Mutating a nanobody against L antigen family member 3

The surface covered by the nanobody on L antigen family member 3, from Dermanyssoidea, had two parts: β-strands offering backbone hydrogen bonds, and a neighbouring helical stretch bearing both hydrophobic and charged side chains. All structures and binding outcomes here were computed, not measured.

Target sequence: MSCSEIPEQCKSTDDTSEVPKRHSVTFQIPMKSNAYAKIVQASLQVDPEPERSRCSKTIEVFDCDLRVHITGLDMKNLRNASTNFFELFDLVTQTIEQFGKD

Starting nanobody: QVQLQESGGGLVQAGGSLRLSCAASGHIPSSYWMGWFRQAPGKEREFVGAIHLSRGIKSYADSVKDRFTISRDNAKNTVYLEMNNLKPEDTAVYYCAAANVSALLFLLGGSGYYWGQGTQVTVSS

Backbone model:
Amino acid sequence: MSCSEIPEQCKSTDDTSEVPKRHSVTFQIPMKSNAYAKIVQASLQVDPEPERSRCSKTIEVFDCDLRVHITGLDMKNLRNASTNFFELFDLVTQTIEQFGKD
Amino acid sequence: QVQLQESGGGLVQAGGSLRLSCAASGHIPSSYWMGWFRQAPGKEREFVGAIHLSRGIKSYADSVKDRFTISRDNAKNTVYLEMNNLKPEDTAVYYCAAANVSALLFLLGGSGYYWGQGTQVTVSS
């Protein structure tokens, strides 16, 4: 099943706002190591927001950085998606730190 | 209180590079972001990029990712914007700003920011 935020939905001429501009942001998050970054990446990808997400989110690891690219149909959508991402990111990293140090 | 001072602006040929600096002359909480906005004549101010002071997370607008790089010197309380492969559409006044993470992401002119005076970047063809 394709992502519901795919351009096909945005290309519908029925009720879509005119030609909405895509809004996007990229976060580059330094991590302790490449291995740690990959664990975080995998943990964040296990539990996607399946149908309520109006944006795309890509999570990649480059060296010791987690690179996250988020798109949305407007600035408020982008803001909410970014806020939700960082809430999940903080939960995941706190959980890994709790178990990984032992 | 806190003052932000930009430097490094100027005239550059398309394809060229510039490095902007923003020095802070006071304490900025480590939970804040510092970064850059730009405004071309007749256009709205737009987010360019920022760095979170304690977490080191960098954020970039899509239009400048892969061309612009933000870094900081914690010892000198300074944030830098390295701009590479400059294009005429990058012509704007570049403003340094400091704010909490929510304000920076939602901001186009919000209160609670520290703002610099701006530095002109002009990219000619």
């Amino acid at each position: 099943m394709s992502c519901s935020e795919i351009p096909e939905q945005c290309k519908s001429t029925d009720d879509t706002s005119e030609v909405p501009k895509r809004h996007s942001v990229t976060f580059q998050i330094p991590m302790k190591s490449n291995a740690y970054a990959k664990i975080v990446q995998a943990s964040l990808q296990v539990d996607p927001e399946p149908e309520r997400s109006r944006c795309s989110k890509t999570i990649e690891v480059f060296d010791c950085d987690l690179r996250v690219h988020i798109t949305g149909l407007d600035m408020k959508n982008l803001r909410n998606a970014s806020t939700n991402f960082f809430e999940l990111f903080d939960l995941v990293t706190q959980t890994i730190e709790q178990f990984g140090k032992d | 209180q806190v003052q932000l001072q930009e430097s490094g602006g100027g005239l550059v040929q398309a394809g060229g590079s510039l490095r902007l600096s923003c020095a802070a002359s006071g304490h900025i909480p480590s939970s804040y972001w510092m970064g850059w906005f730009r405004q071309a004549p007749g256009k709205e101010r737009e987010f360019v990029g920022a760095i979170h002071l304690s977490r080191g997370i960098k954020s970039y607008a899509d239009s400048v990712k892969d061309r612009f790089t933000i870094s900081r010197d914690n010892a000198k309380n300074t944030v830098y914007l390295e701009m590479n492969n400059l294009k005429p559409e990058d012509t704007a006044v570049y403003y340094c700003a400091a704010a909490n993470v929510s304000a920076l992401l939602f901001l186009l002119g919000g209160s609670g920011y520290y703002w610099g005076q701006g530095t002109q970047v002009t990219v000619s063809s």

Residues are numbered sequentially along each chain, not by an antibody scheme. At the start, the binder's CDR2 and adjoining framework lay along the target strand, with binder K58 and Y60 making backbone hydrogen bonds to target Q28 and T26. All three CDRs touched target F27. Each design was made from the best one so far, called the working design.

1. I57V and K58H changed two neighbours in CDR2. I57 had packed against target F27, I29 and F86, while the K58 backbone paired with target Q28. Predicted binding was much weaker, and the binder could not be placed reliably. Valine may have underfilled the hydrophobic patch, although its effect could not be separated from that of the histidine.

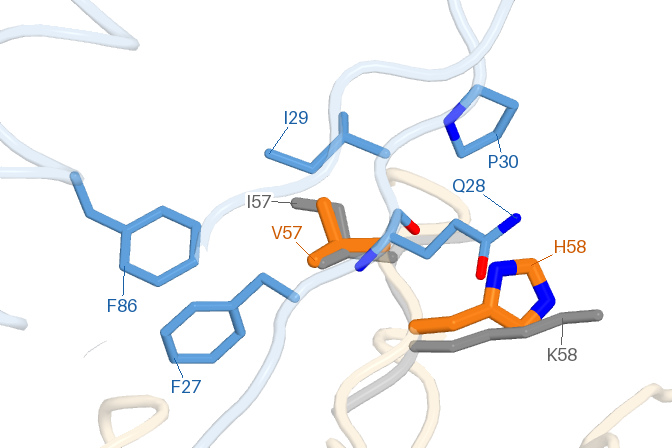
I57V and K58H beside target F27, Q28, I29 and F86, with old side chains in gray, new ones in orange and target residues in blue. Dashes in these pictures mark polar contacts in a single prediction; a bond that most other predictions lack is treated as absent in the text.

2. R55P and K58Y replaced the CDR2 arginine that formed a salt bridge with target D90 and the lysine paired with target Q28. Predicted affinity decreased sharply, and no dependable pose emerged. Proline restricts the backbone and could have distorted the loop leading into the paired strand, but either mutation might have been responsible.

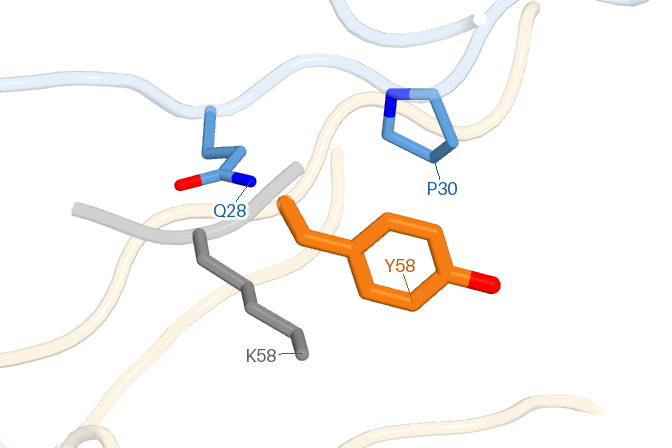
K58Y with target Q28 and P30.

3. P29S in CDR1 and A99G in CDR3 altered residues that had no lasting contact with the target. The pair was predicted to be harmless but brought no gain, so it was not kept. Neither new residue engaged the target, which probably explained the tolerance.

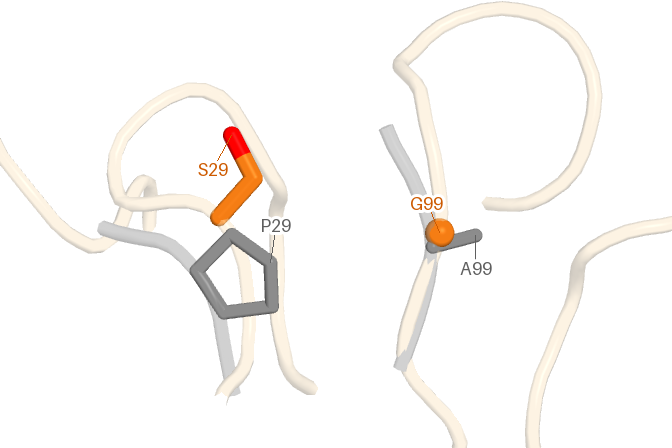
P29S and A99G, with no target residue near enough to draw.

4. S59T in CDR2 and L105F in CDR3 enlarged two side chains that had rested against target F27. The design underperformed in silico, and its placement was uncertain. Crowding around that ring was a plausible cause, from the added methyl group, the added ring or both.

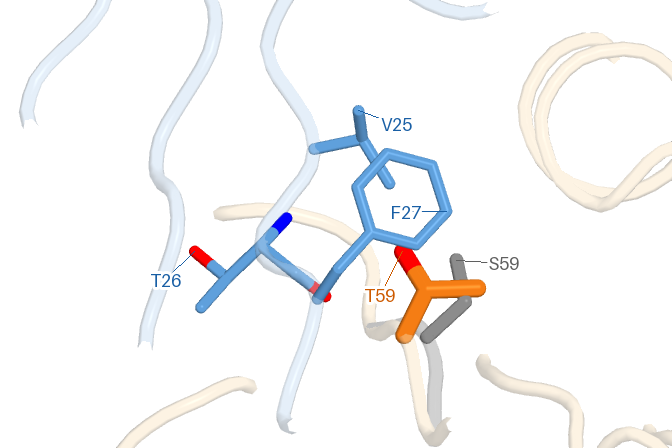
S59T, laid onto the earlier design's pose, with target V25, T26 and F27.

5. R55K and G56Y exchanged the partner of target D90 for another cation and put a ring on a CDR2 glycine that had grazed target Q28 and P30. Predicted affinity was lower, with no trustworthy complex to inspect. Glycine allows turn conformations that tyrosine adopts poorly, so loop strain was one possibility, though neither change was tested alone.

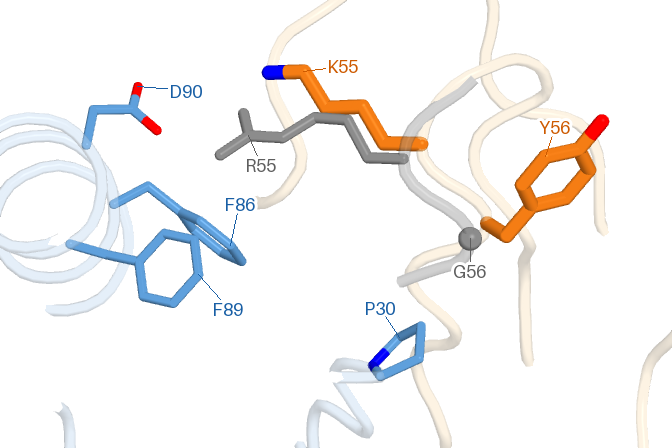
R55K and G56Y near target P30, F86, F89 and D90.

6. L105V and F106Y changed adjacent CDR3 residues that had leaned on target F27 and R79, respectively. The pair was predicted to be very harmful, and the binding mode was left unresolved. The shorter valine may have lost reach, or the tyrosine hydroxyl may have been awkward to accommodate.

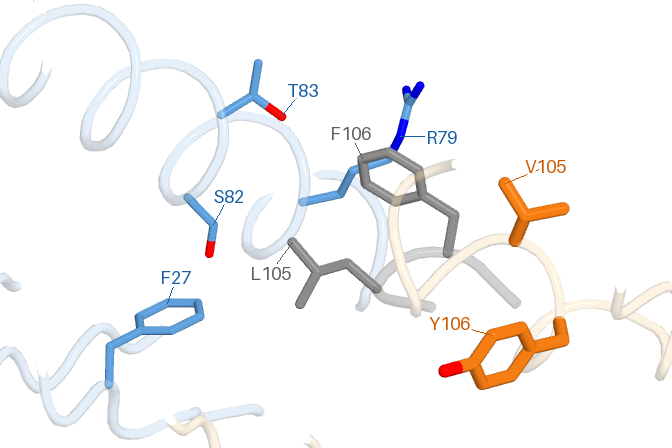
L105V and F106Y, superposed on the earlier design's pose, with target F27, R79, S82 and T83.

7. L108F and G110E fell further along CDR3, where neither original residue had a consistent target contact. Predicted binding was stronger, and this became the working design. E110 formed a salt bridge with target R79, and the binder's framework D62 gained a hydrogen bond to target T26, while F108 made no regular contact. Pairing an acid with the helix's arginine seemed a likely contributor, but the two mutations came together and shared the credit.

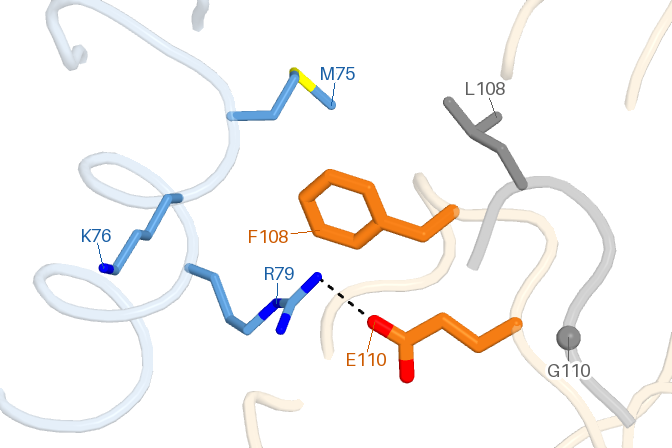
L108F and G110E with target M75, K76 and R79.

8. S54G removed a small CDR2 side chain that had no persistent contact with the target. Predicted affinity decreased relative to the new working design. The glycine made no contact either, so the interface offered no explanation. A more flexible loop may have been costlier to order on binding.

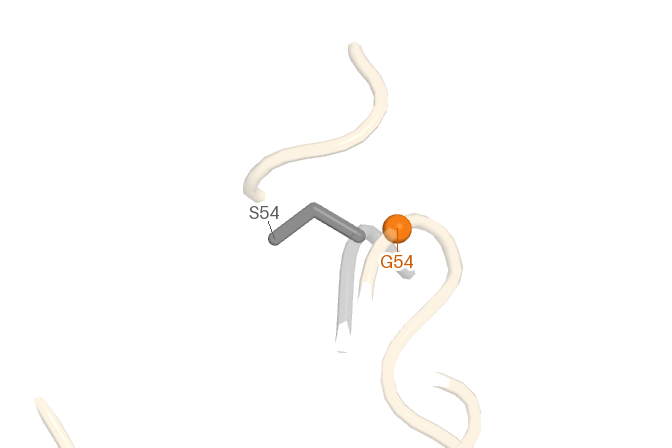
S54G, with no target residue within drawing range.

9. I57L and L107M were both conservative swaps. I57 had sat against target F27, I29 and F86, and L107 in CDR3 had only brushed target M75. The design underperformed badly in silico and could not be positioned with confidence. Leucine matches isoleucine in size but branches differently, which suggested that shape mattered at binder position 57, although the methionine could also have contributed.

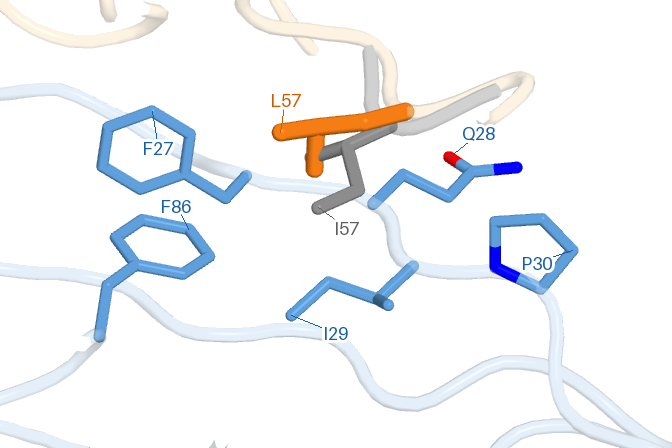
I57L among target F27, Q28, I29, P30 and F86.

10. I57F, on its own, put an aromatic ring where isoleucine had met target F27, I29 and F86. Predicted affinity was far lower, and no convincing pose was found. Here the loss belonged to a single position. Together with the valine and leucine designs, it implied that the patch suited the particular size and branching of isoleucine, and that hydrophobicity alone was not enough.

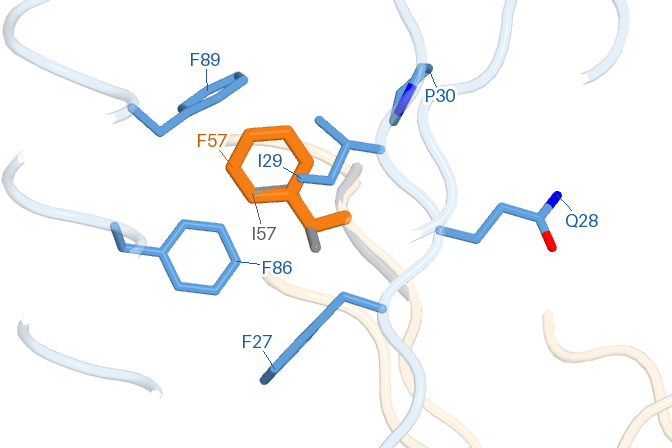
I57F, laid onto the earlier design's pose, with target F27, I29, F86 and F89.

11. I57T and S59L made one CDR2 position more polar and another more hydrophobic. Both old residues had touched target F27, with I57 also reaching target I29 and F86. Predicted binding was far weaker, and the docking geometry was unreliable. Threonine would have brought a hydroxyl into a nonpolar patch, and leucine may have been too large for the serine's place.

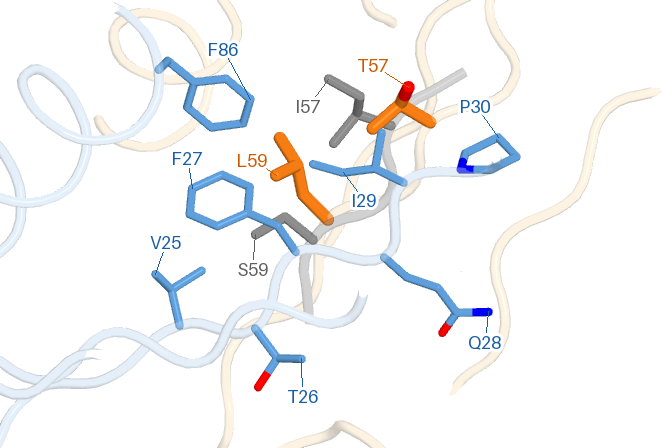
I57T and S59L with target V25, F27, I29 and F86.

12. S59N and L105R replaced the serine lying against target F27 and a leucine that, in the working design, only skimmed target V25, F27 and L78. The mutations were predicted to be strongly harmful, leaving no well-defined complex. A charge among those hydrophobic residues was probably costly, and asparagine again added bulk at binder position 59.

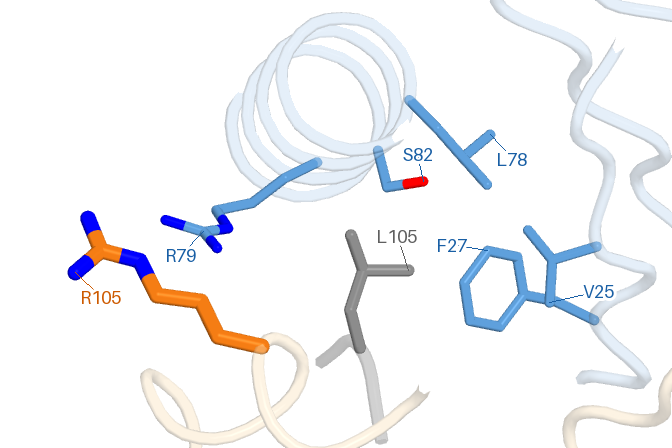
L105R, superposed on the earlier design's pose, with target V25, F27, L78 and R79.

13. A103P and F108K both lay in CDR3, where A103 had packed against target R79 and F108 had no settled partner. Predicted affinity was lower. The contact at position 103 disappeared, and K108 found none of its own. Proline may have reshaped the loop, and lysine may have been unwelcome near a helix carrying positive charges.

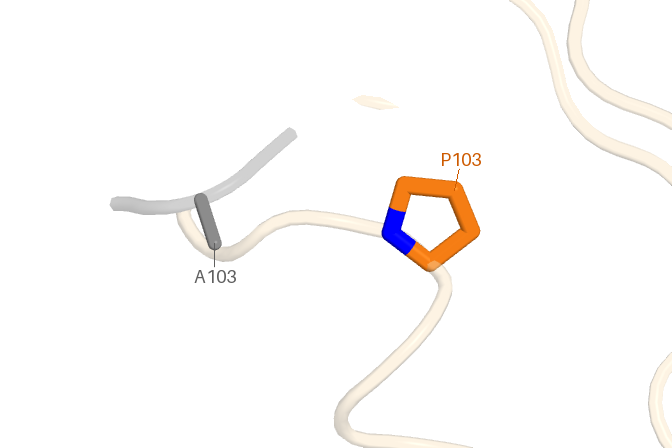
A103P, with the old binder laid onto the new pose and no target residue close enough to show.

14. W33S removed a large CDR1 ring that had packed against target F27, and L104M changed a CDR3 leucine with no stable contact. The design outperformed the working design in silico and replaced it. S33 stayed clear of the target, but M104 lay against target F27 and F86. Binder L107 and F108 gained packing on target V25 and L78, respectively, while binder I57 lost its contact with target F27. Removing the tryptophan may have let CDR3 settle closer, with flexible methionine fitting against the two rings, though neither mutation was isolated.

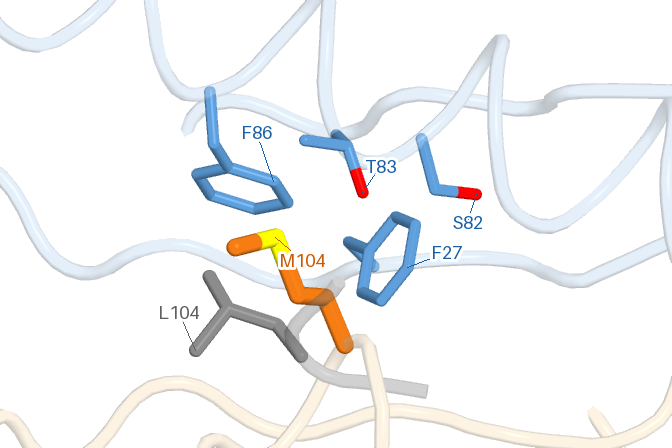
L104M with target F27, S82, T83 and F86.

15. K58I and S59Y changed the residue whose backbone paired with target Q28 and the serine against target F27. Predicted affinity decreased greatly. Both contacts survived, and binder I57 and L105 picked up target F27 and V25, respectively. However, M104 lost target F27 and L107 lost target V25. The tyrosine may have displaced CDR3 from a better arrangement, although K58I could not be ruled out.

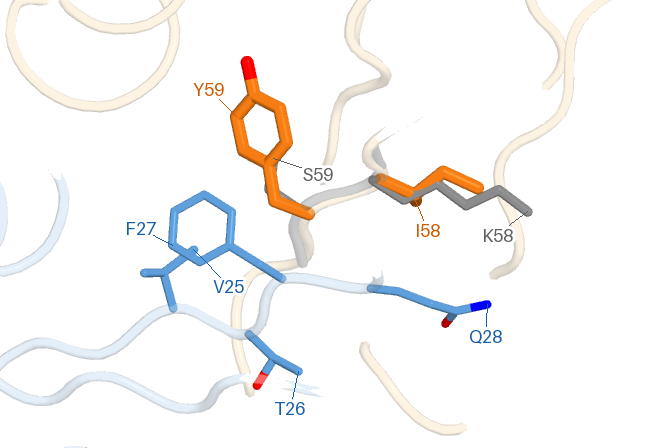
K58I and S59Y along target V25, T26, F27 and Q28.

16. R55E reversed the charge of the CDR2 residue that formed a salt bridge with target D90. The mutation was predicted to be helpful and was carried forward. The bridge was gone and E55 only grazed target P30, but binder M104 added packing against target S82 and T83. The bridge was evidently dispensable in this background, and releasing it may have let CDR3 seat better on the helix. The glutamate's own contacts did not explain the gain.

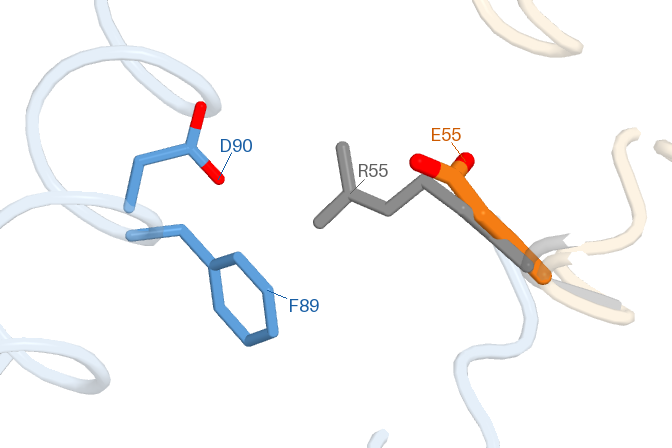
R55E with target F89 and D90.

17. S59W and A103F introduced aromatic side chains where serine had packed against target F27 and alanine now touched the same ring lightly. Predicted binding was much weaker. W59 contacted target V25 and F27, and F103 reached target F86, but M104 again came off target F27. The new rings probably competed for space that methionine had used better.

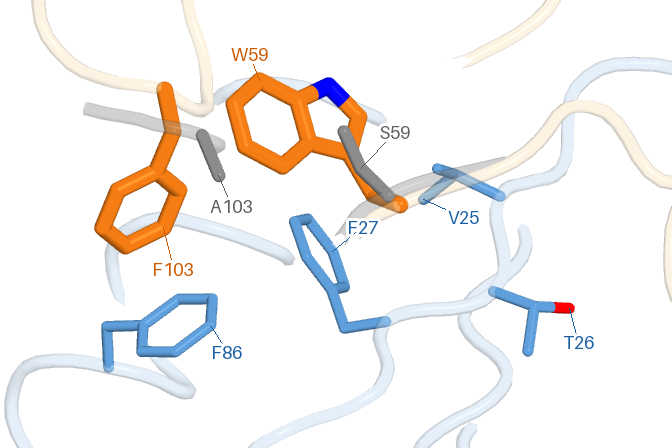
S59W and A103F with target V25, T26, F27 and F86.

18. A103I and F108W enlarged the alanine at the edge of target F27 and the phenylalanine that by now lay across target M75, L78 and R79. The design underperformed in silico. I103 packed against target F27 and W108 kept the same helix partners, but I57 lost target F86 and M104 lost target F27. Extra bulk seemed to have disturbed the established packing.

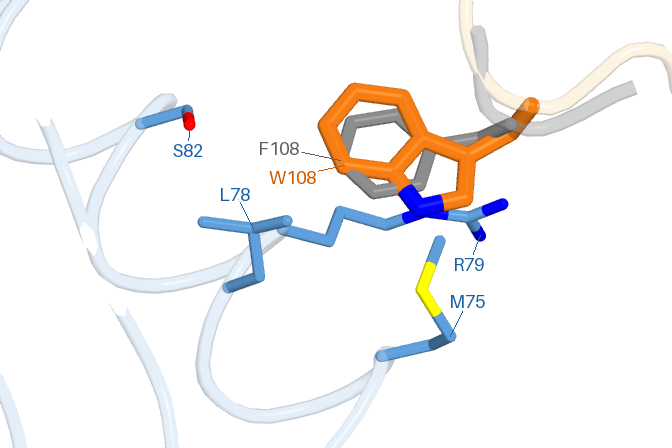
F108W against target M75, L78, R79 and S82.

19. F108I and E110Q replaced the ring spanning target M75, L78 and R79 and neutralised the acid paired with target R79. Predicted affinity was far lower. I108 retained only target R79, and Q110 had no lasting contact. A new hydrogen bond from binder K65 to target H69 did not compensate. The likely cause was a poorer hold on the helix, through lost packing, lost charge pairing or both.

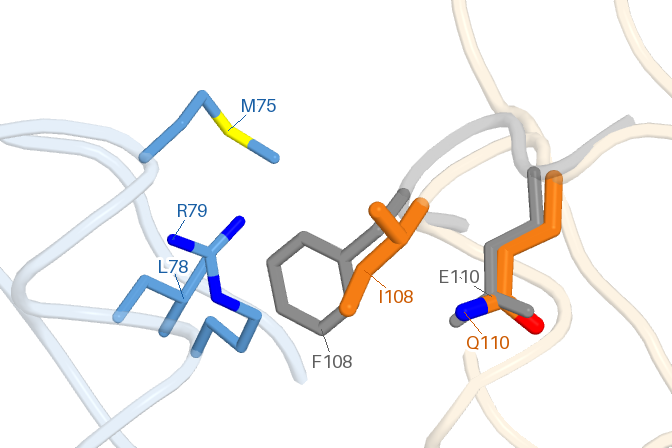
F108I and E110Q with target M75, L78 and R79.

The best design overall was design 16, carrying W33S, R55E, L104M, L108F and G110E. Its predicted binding was far stronger than that of the starting nanobody, and its interface was modelled with confidence.

Final nanobody: QVQLQESGGGLVQAGGSLRLSCAASGHIPSSYSMGWFRQAPGKEREFVGAIHLSEGIKSYADSVKDRFTISRDNAKNTVYLEMNNLKPEDTAVYYCAAANVSAMLFLFGESGYYWGQGTQVTVSS

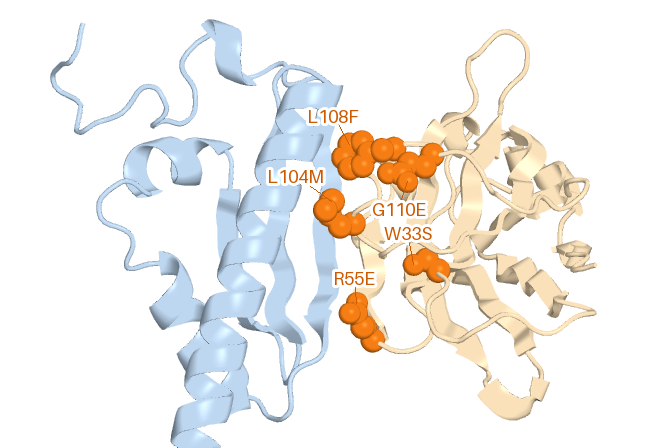
The whole final complex, with the target in pale blue, the binder in pale orange and side chains that differ from the start as orange spheres.

Along the target's strands, the predictions favored backbone pairing from binder K58 and Y60 to target Q28 and T26, supported by isoleucine at binder position 57 against target I29 and F86, and a small serine at 59 against target F27. The framework also took part: binder D62 hydrogen-bonded to target S24 and H69, and binder D66 formed a salt bridge with target R67, although binder K65 brought a like charge close to that arginine.

In CDR3, the favored combination was a flexible hydrophobic M104 spanning target F27, S82, T83 and F86, an aliphatic L107 on target V25, an aromatic F108 across target M75, L78 and R79, and an acidic E110 paired with target R79. The methionine was favored together with a small residue at binder position 33, and glutamate was preferred to arginine at 55 despite the lost salt bridge.

The predictions argued against replacing binder I57, enlarging binder positions 59 or 103, loosening CDR2 with glycine at 54, or giving up the ring at 108 and the acid at 110 together. Apart from I57F and S54G, these cautions rested on paired mutations. Around target F27, preserving the fit of binder M104 was consistently favored over adding bulkier side chains.